# Side-chain chemistry at the surface of a peptidase C39 domain

The site posed a mixed chemical problem: a binder had to cover exposed nonpolar side chains while accommodating the arginines, lysines and aspartates around them. The target was a peptidase C39 domain-containing protein from Polyangiaceae, and the binder an 84-residue miniprotein. All structures and outcomes here were computed, and none was measured in an assay.

Target: MYEQAAASARMVRQELAMSCGAACARQLLRDAAIDVPESTIRADAAFDPLDGIDARTLASTLSKMHAEAAVPMTYGGGAVHEEQLGALVHRAPFLALLRMPAGKHWVIVDRIEAGIVHVRDPGGITGDNSGSGMEATMKLGVFLEKWKRAFNGTVYRL

Starting binder: MDLSALTDEQLISLLRRALAANPDFASNPEAQAAWDELARRNGLDPEPGRIQMADYPGVFETDEDIREFVRFMRANGGADDGAL

Structure prediction before any mutation:
């Protein structure tokens, strides 16, 4: 459960029900001034309309598109032990897979400060017509439980 | 019990039931044995410092939770978090 959430131009809205990972990747590329449509990311990552995109594939696609744009950045992906959270925060932003009520969902983690996790979420807010994703916060304990239930799936800078 | 004679679905059900009886994987030899066979069939070799079933007490409530974990481990191969 988010403590706060607001529509934000800093986060693209996911285009399809299961395209949260592709939208997060698109936004990380956009943060680096690399403009790639979500459909291009989905095609490269072999997006599955039922299961989305796994962490290793997201990392590979991100690394490839950075290399193609000559803006070098290499990503790793997979499960990351909770003890490594401090290292992830030092390399923020990173992607975290969370177990939400509607299923497993990718978000961008921008920072963790005073026990509050700040995320960008490619989902929409009910009643919002901006067409953007959101910036949101959650308590660290809530984040850790949702991350754990998604087996600590993570995409991070090497 | 000859776990090698069980189907994948029988192993998954056995593992879920063992974890329901004792959610602490580290002290649950029935769950460990069922997981060892399921992992063997899927080419999942445990390594120290890698994500393991013991890291997730209380996460495996349904057969589908166990299937999701197997798929996760196959796809991710255990991330090298030592690189962080």
């Amino acid at each position: 459960m988010y403590e706060q959430a607001a529509a934000s131009a800093r986060m693209v809205r996911q285009e399809l029900a299961m395209s949260c990972g592709a939208a997060c990747a698109r936004q990380l590329l956009r943060d680096a001034a690399i403009d790639v449509p979500e459909s291009t990311i989905r095609a490269d990552a072999a997006f599955d309309p039922l299961d989305g995109i796994d962490a290793r594939t997201l990392a590979s696609t991100l690394s490839k598109m950075h290399a193609e744009a000559a803006v070098p950045m290499t990503y790793g992906g997979g499960a990351v032990h909770e003890e490594q959270l401090g290292a992830l925060v030092h390399r923020a932003p990173f992607l975290a897979l969370l177990r939400m009520p509607a299923g497993k969902h990718w978000v961008i983690v921008d920072r963790i400060e005073a026990g509050i996790v700040h995320v960008r979420d490619p989902g929409g807010i009910t009643g919002d017509n901006s067409g953007s994703g959101m910036e949101a916060t959650m308590k660290l304990g809530v984040f850790l439980e949702k991350w754990k239930r998604a087996f600590n799936g993570t995409v991070y800078r090497l | 019990m000859d776990l090698s004679a069980l189907t994948d679905e029988q192993l998954i059900s056995l593992l879920r039931r063992a974890l329901a009886a004792n959610p602490d994987f580290a002290s649950n030899p029935e769950a460990q044995a069922a997981w060892d066979e399921l992992a063997r069939r899927n080419g999942l070799d445990p390594e120290p410092g890698r994500i393991q079933m013991a890291d997730y007490p209380g996460v495996f409530e349904t057969d589908e939770d166990i299937r999701e974990f197997v798929r996760f481990m196959r796809a991710n191969g255990g991330a090298d978090d030592g690189a962080l």

The binder's helix 4 lay across the target's Phe151 and Ala79, with a loop on either side extending the contact. Each mutant was compared with the parent sequence, meaning the best design up to that point.

## Helix 4 and its charged surroundings

F69K replaced a binder phenylalanine that rested against the target's Phe151. According to the prediction, this mutant bound worse than the parent sequence. It had no reliable placement, probably because a flexible, charged lysine was a poor substitute for one aromatic ring meeting another.

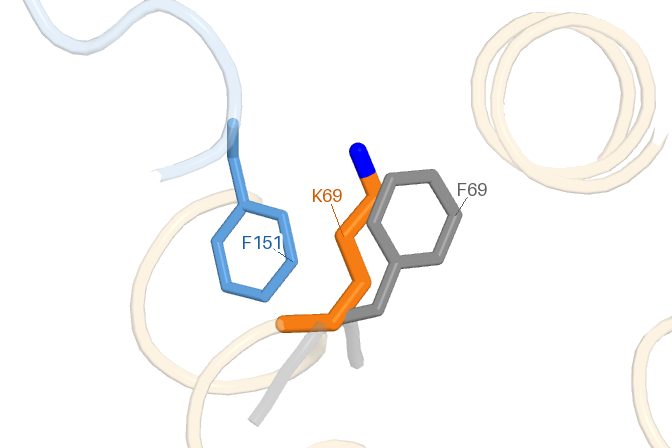
F69K beside the target's Phe151, with the old side chain gray, the new one orange and target residues blue. Only one of the repeated predictions is pictured each time, with dashes for its possible hydrogen bonds; the text follows the consensus of the predictions, so the two can differ.

N76E changed a helix 4 asparagine that only grazed the target's Ala55, Arg56 and Gly78. The substitution was predicted to enhance affinity and was carried forward. Glu76 packed against Ala55 and hydrogen-bonded to its backbone, while its own backbone bonded to Arg56. These contacts apparently outweighed the like charge of the target's nearby Asp54.

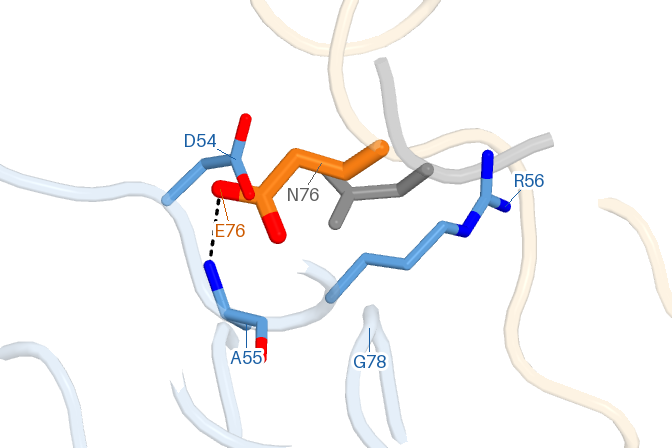
N76E with the target's Asp54, Ala55, Arg56 and Gly78.

P57D, E68I and D81S came together. The binder's Pro57 had made a backbone hydrogen bond to the target's Lys148, Glu68 had formed salt bridges with Arg99 and Lys104, and Asp81 had hydrogen-bonded to His81. The computed verdict was weaker binding, with no dependable model of the complex. Isoleucine could not keep the salt bridges, though the other substitutions may also have contributed.

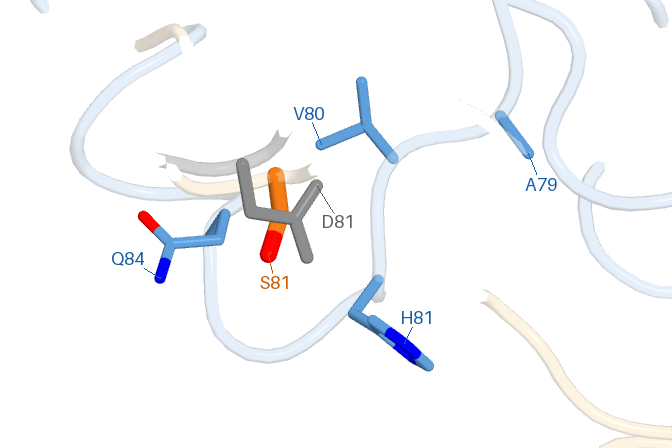
D81S near the target's Val80, His81 and Gln84.

E76F put an aromatic ring in place of the binder glutamate that had bonded to the target's Ala55 backbone. The model indicated a weaker interface and settled on no clear arrangement. Phenylalanine has no side-chain hydrogen-bond acceptor, so it probably left that backbone unsatisfied.

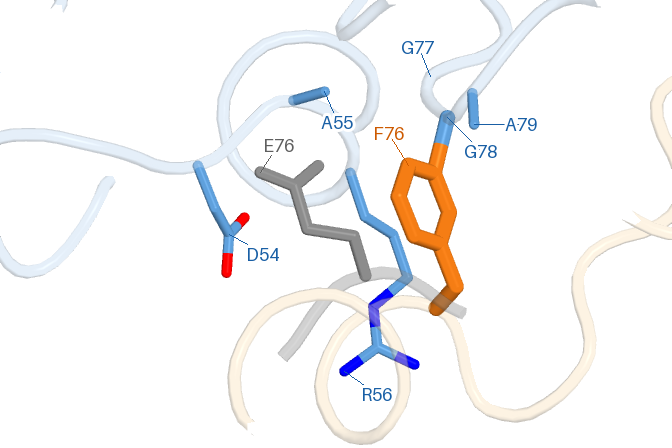
E76F with the target's Asp54, Ala55, Arg56 and Gly78.

A75E lengthened a binder residue that lightly brushed the target's Asp54 and Arg56. Checked in silico, it looked like a wash, and the parent sequence stayed. Glu75 made a backbone hydrogen bond to Arg56, and the binder's Arg71 gained a salt bridge with Asp51. Repulsion between Glu75 and Asp54 may have cancelled those gains.

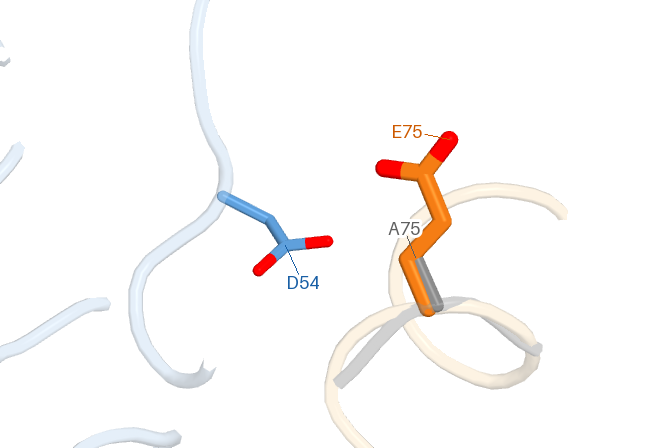
A75E beside the target's Asp54.

E68P removed the binder carboxylate that had paired with the target's Arg99 and Lys104. This mutant was predicted to bind far worse than the parent sequence, and its position on the target was uncertain. Proline lacks both the charge and the amide hydrogen that a helix uses, so it probably cost the salt bridges and strained helix 4.

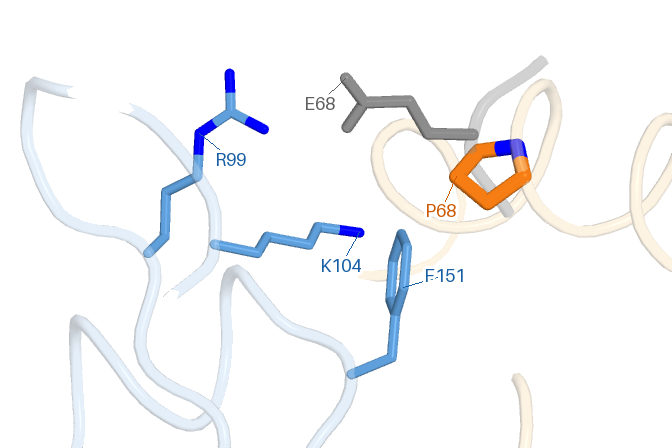
E68P, laid onto the earlier design's pose, with the target's Arg99, Lys104 and Phe151.

## The flanking loops and the helix between them

Y56G, P57L and A83S altered both binder loops. Tyr56 had packed against the target's Lys148 and Phe151 and hydrogen-bonded to the Phe151 backbone, Pro57 had bonded to Lys148, and Ala83 had skimmed Arg91 and Leu158. The combination was computed to reduce affinity sharply and gave no trustworthy complex. Introducing glycine while removing proline may have loosened the first loop, but no single substitution was isolated.

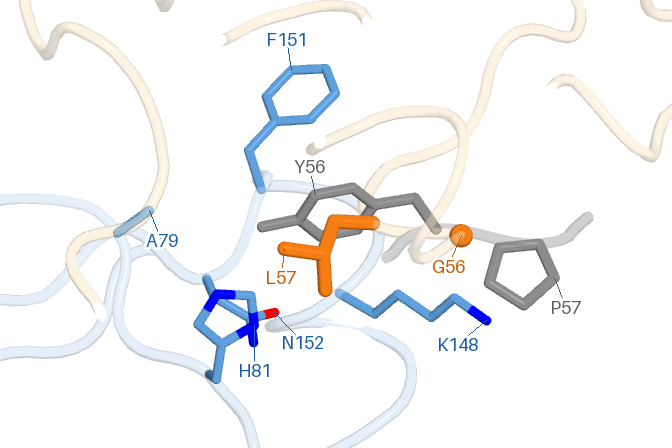
Y56G and P57L near the target's Lys148, Phe151 and Asn152.

D55E added one methylene to an aspartate in the binder's helix 3, which had only marginal contact with the target's His81. The modelled verdict was worse binding, without a well-defined pose. So slight a contact did not explain the loss.

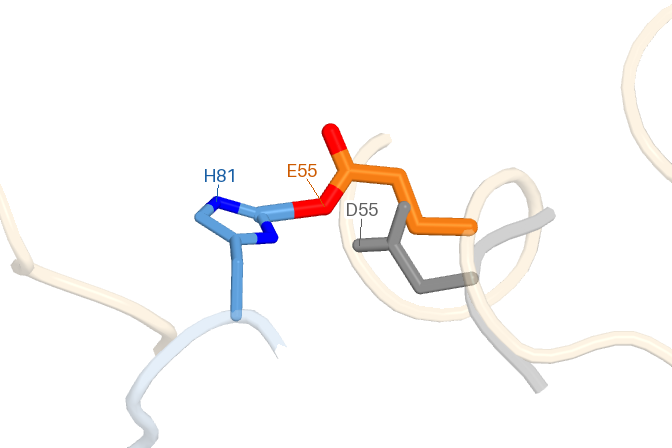
D55E beside the target's His81.

D65E, F72Q and E76T all fell in helix 4. Asp65 had just reached the target's Phe151, Phe72 had packed against Ala79, Phe151 and Gly153, and Glu76 had engaged Ala55 and Arg56. The model predicted a much weaker interface and could not dock the binder convincingly. Losing the central ring and shortening residue 76 were both plausible causes, though their shares could not be separated.

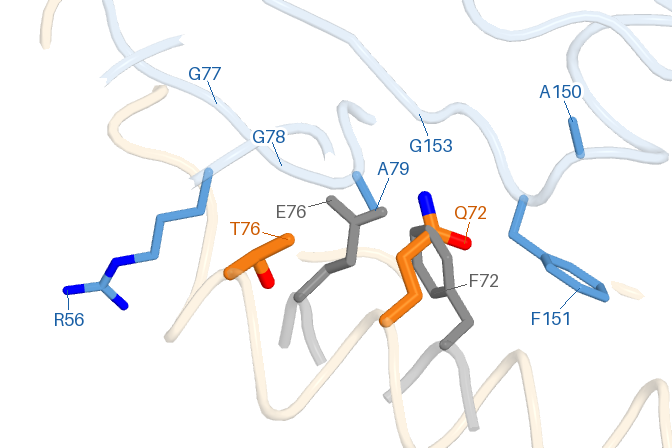
F72Q and E76T with the target's Arg56, Ala79, Phe151 and Gly153.

A75G, D81A and L84E formed another mutant. The binder's Ala75 had lain loosely by the target's Asp54 and Arg56, Asp81 had hydrogen-bonded to His81, and Leu84 had nestled among Val80, Leu88, Arg91 and Tyr156. In silico this looked like a downgrade, and the binding mode was unresolved. Glycine may have destabilized the helix, alanine lacked the carboxylate, and glutamate brought charge to a largely nonpolar patch; any of these could have mattered.

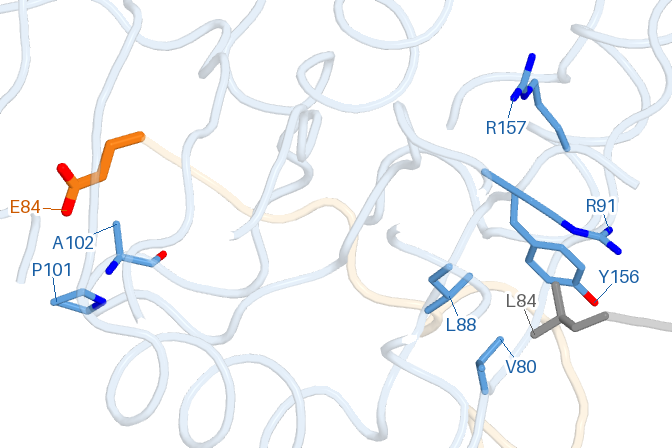
L84E, laid onto the earlier design's pose, among the target's Val80, Leu88, Arg91 and Tyr156.

## Helix 2 and the Asp54–Arg56 edge

E37A shortened a residue in the binder's helix 2 that had no persistent contact with the target. According to the prediction, the mutant bound better, and it became the parent sequence. Ala37 made no lasting contact either, so the contacts did not explain the gain. An indirect effect through alanine's preference for helices was one possibility.

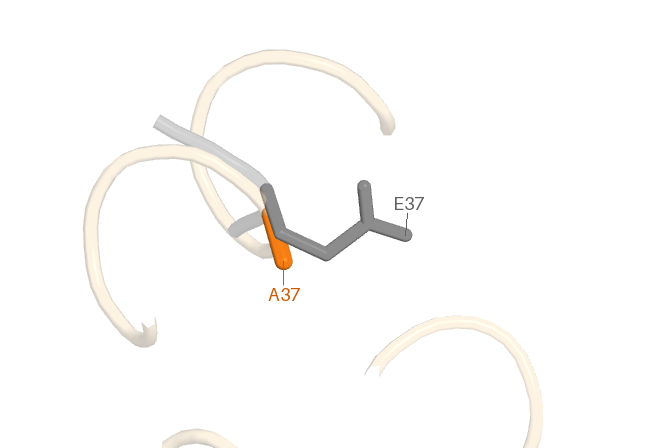
E37A, with no target residue close enough to be drawn.

E76N restored the binder's original asparagine. In this parent sequence, Glu76 had packed against the target's Asp54 and Ala55 and hydrogen-bonded to the backbones of Ala55 and Arg56. The reversion was predicted to reduce affinity. Asn76 kept both of those bonds but packed against Gly78 instead. Elsewhere, the binder's Ile51 and Glu68 gained packing on His81 and Phe151, respectively, while Gly58 lost a backbone bond to Arg149. Glutamate's reach and charge therefore seemed to matter beyond hydrogen bonding alone.

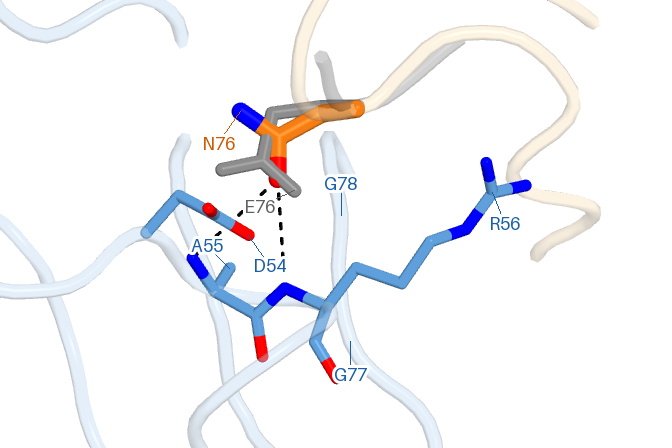
E76N with the target's Asp54, Ala55, Arg56 and Gly78.

## The Leu88 patch and the rim of Phe151

E68K, A83I and L84F combined a charge reversal with two bulkier residues at the binder's C terminus. Glu68 had paired with the target's Arg99 and Lys104, Ala83 had grazed Arg91, Tyr156 and Leu158, and Leu84 had covered the patch around Leu88. The computed verdict was much worse binding, with no credible placement. Lysine would have faced two positive charges, and the larger side chains may also have crowded the terminus.

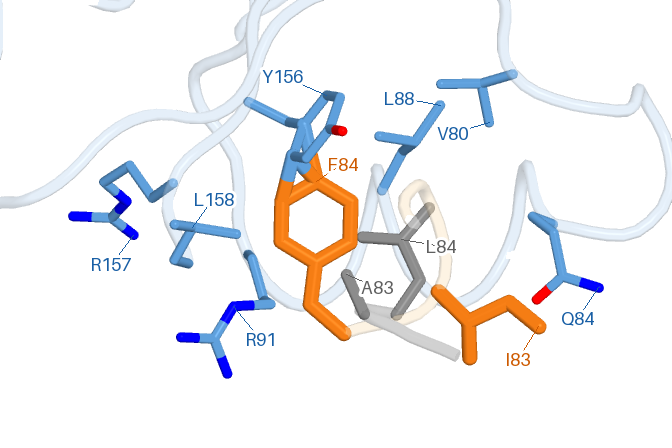
A83I and L84F near the target's Val80, Leu88, Arg91 and Tyr156.

L84D changed only the binder leucine that had packed against the target's Val80, Leu88, Arg91 and Tyr156. The model indicated a weakened interface. Asp84 held no stable contact, and the binder's Glu76 shifted away from Asp54, trading its bond to the Ala55 backbone for one to that of Ala79. Despite the nearby Arg91, this patch appeared to prefer nonpolar cover to a counter-charge.

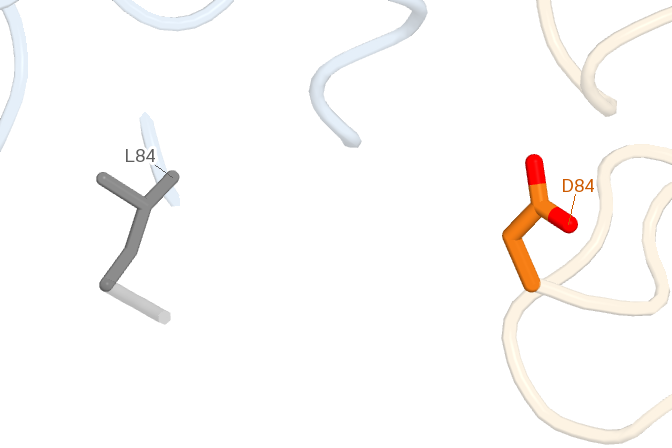
L84D, with the old binder laid onto the new pose and no target residue close enough to be drawn.

Y56K, V59I and E68D were made together. The binder's Tyr56 had packed against the target's Lys148 and Phe151 and bonded to the latter's backbone, Val59 had contacted Lys148 and Arg149, and Glu68 had bridged Arg99 and Lys104. Checked in silico, the mutant looked like a large upgrade, and all three substitutions were kept.

Lys56 retained the packing without the hydrogen bond, Ile59 reached Phe151 as well, and Asp68 kept the Arg99 salt bridge while packing on Phe151. The binder lost the Lys104 bridge, Ile51's contact with Ala79, and backbone bonds from Pro57 and Gly58 to Lys148 and Arg149. Closer enclosure of Phe151 may have more than compensated, but no one substitution could be credited.

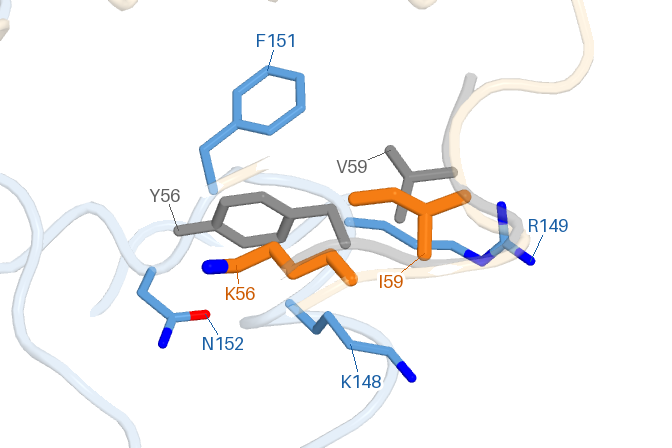
Y56K and V59I with the target's Lys148, Arg149 and Phe151.

## What the target wanted

The best design carried E37A, Y56K, V59I, E68D and N76E. It had a confidently modelled interface and was predicted to bind far better than the starting binder.

Final binder: MDLSALTDEQLISLLRRALAANPDFASNPEAQAAWDALARRNGLDPEPGRIQMADKPGIFETDEDIRDFVRFMRAEGGADDGAL

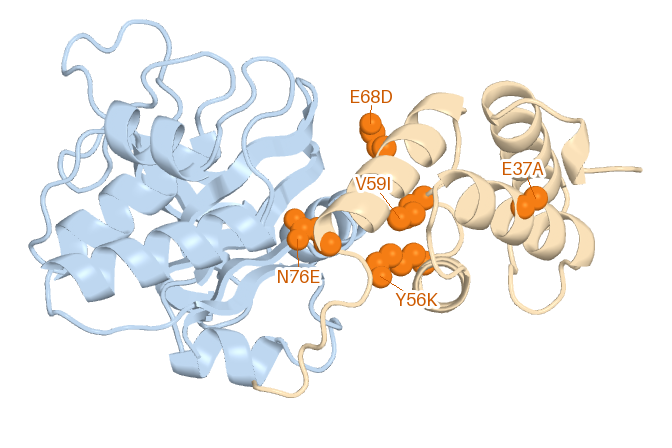
The final complex, with the target pale blue, the binder pale orange and side chains that differ from the start as orange spheres.

The predictions favored a largely nonpolar collar around the target's Phe151, built from the binder's Phe60, Phe69, Phe72 and Ile59, with Lys56 packing alongside. Around it, the binder's Gln52 bonded to the Phe151 backbone, Glu61 paired with Arg149, and Asp81 bonded to His81. The models also favored an acid at binder position 68 facing Arg99, glutamate at 76 against Ala55 and Arg56 despite the neighboring Asp54, and leucine at 84 over the Leu88 patch.

They disfavored lysine at 69, proline at 68, phenylalanine or asparagine at 76, aspartate at 84 and, for unclear reasons, glutamate at 55. Every mutant lacking the acid at 68, or Phe72, also fared worse, although most carried other substitutions too.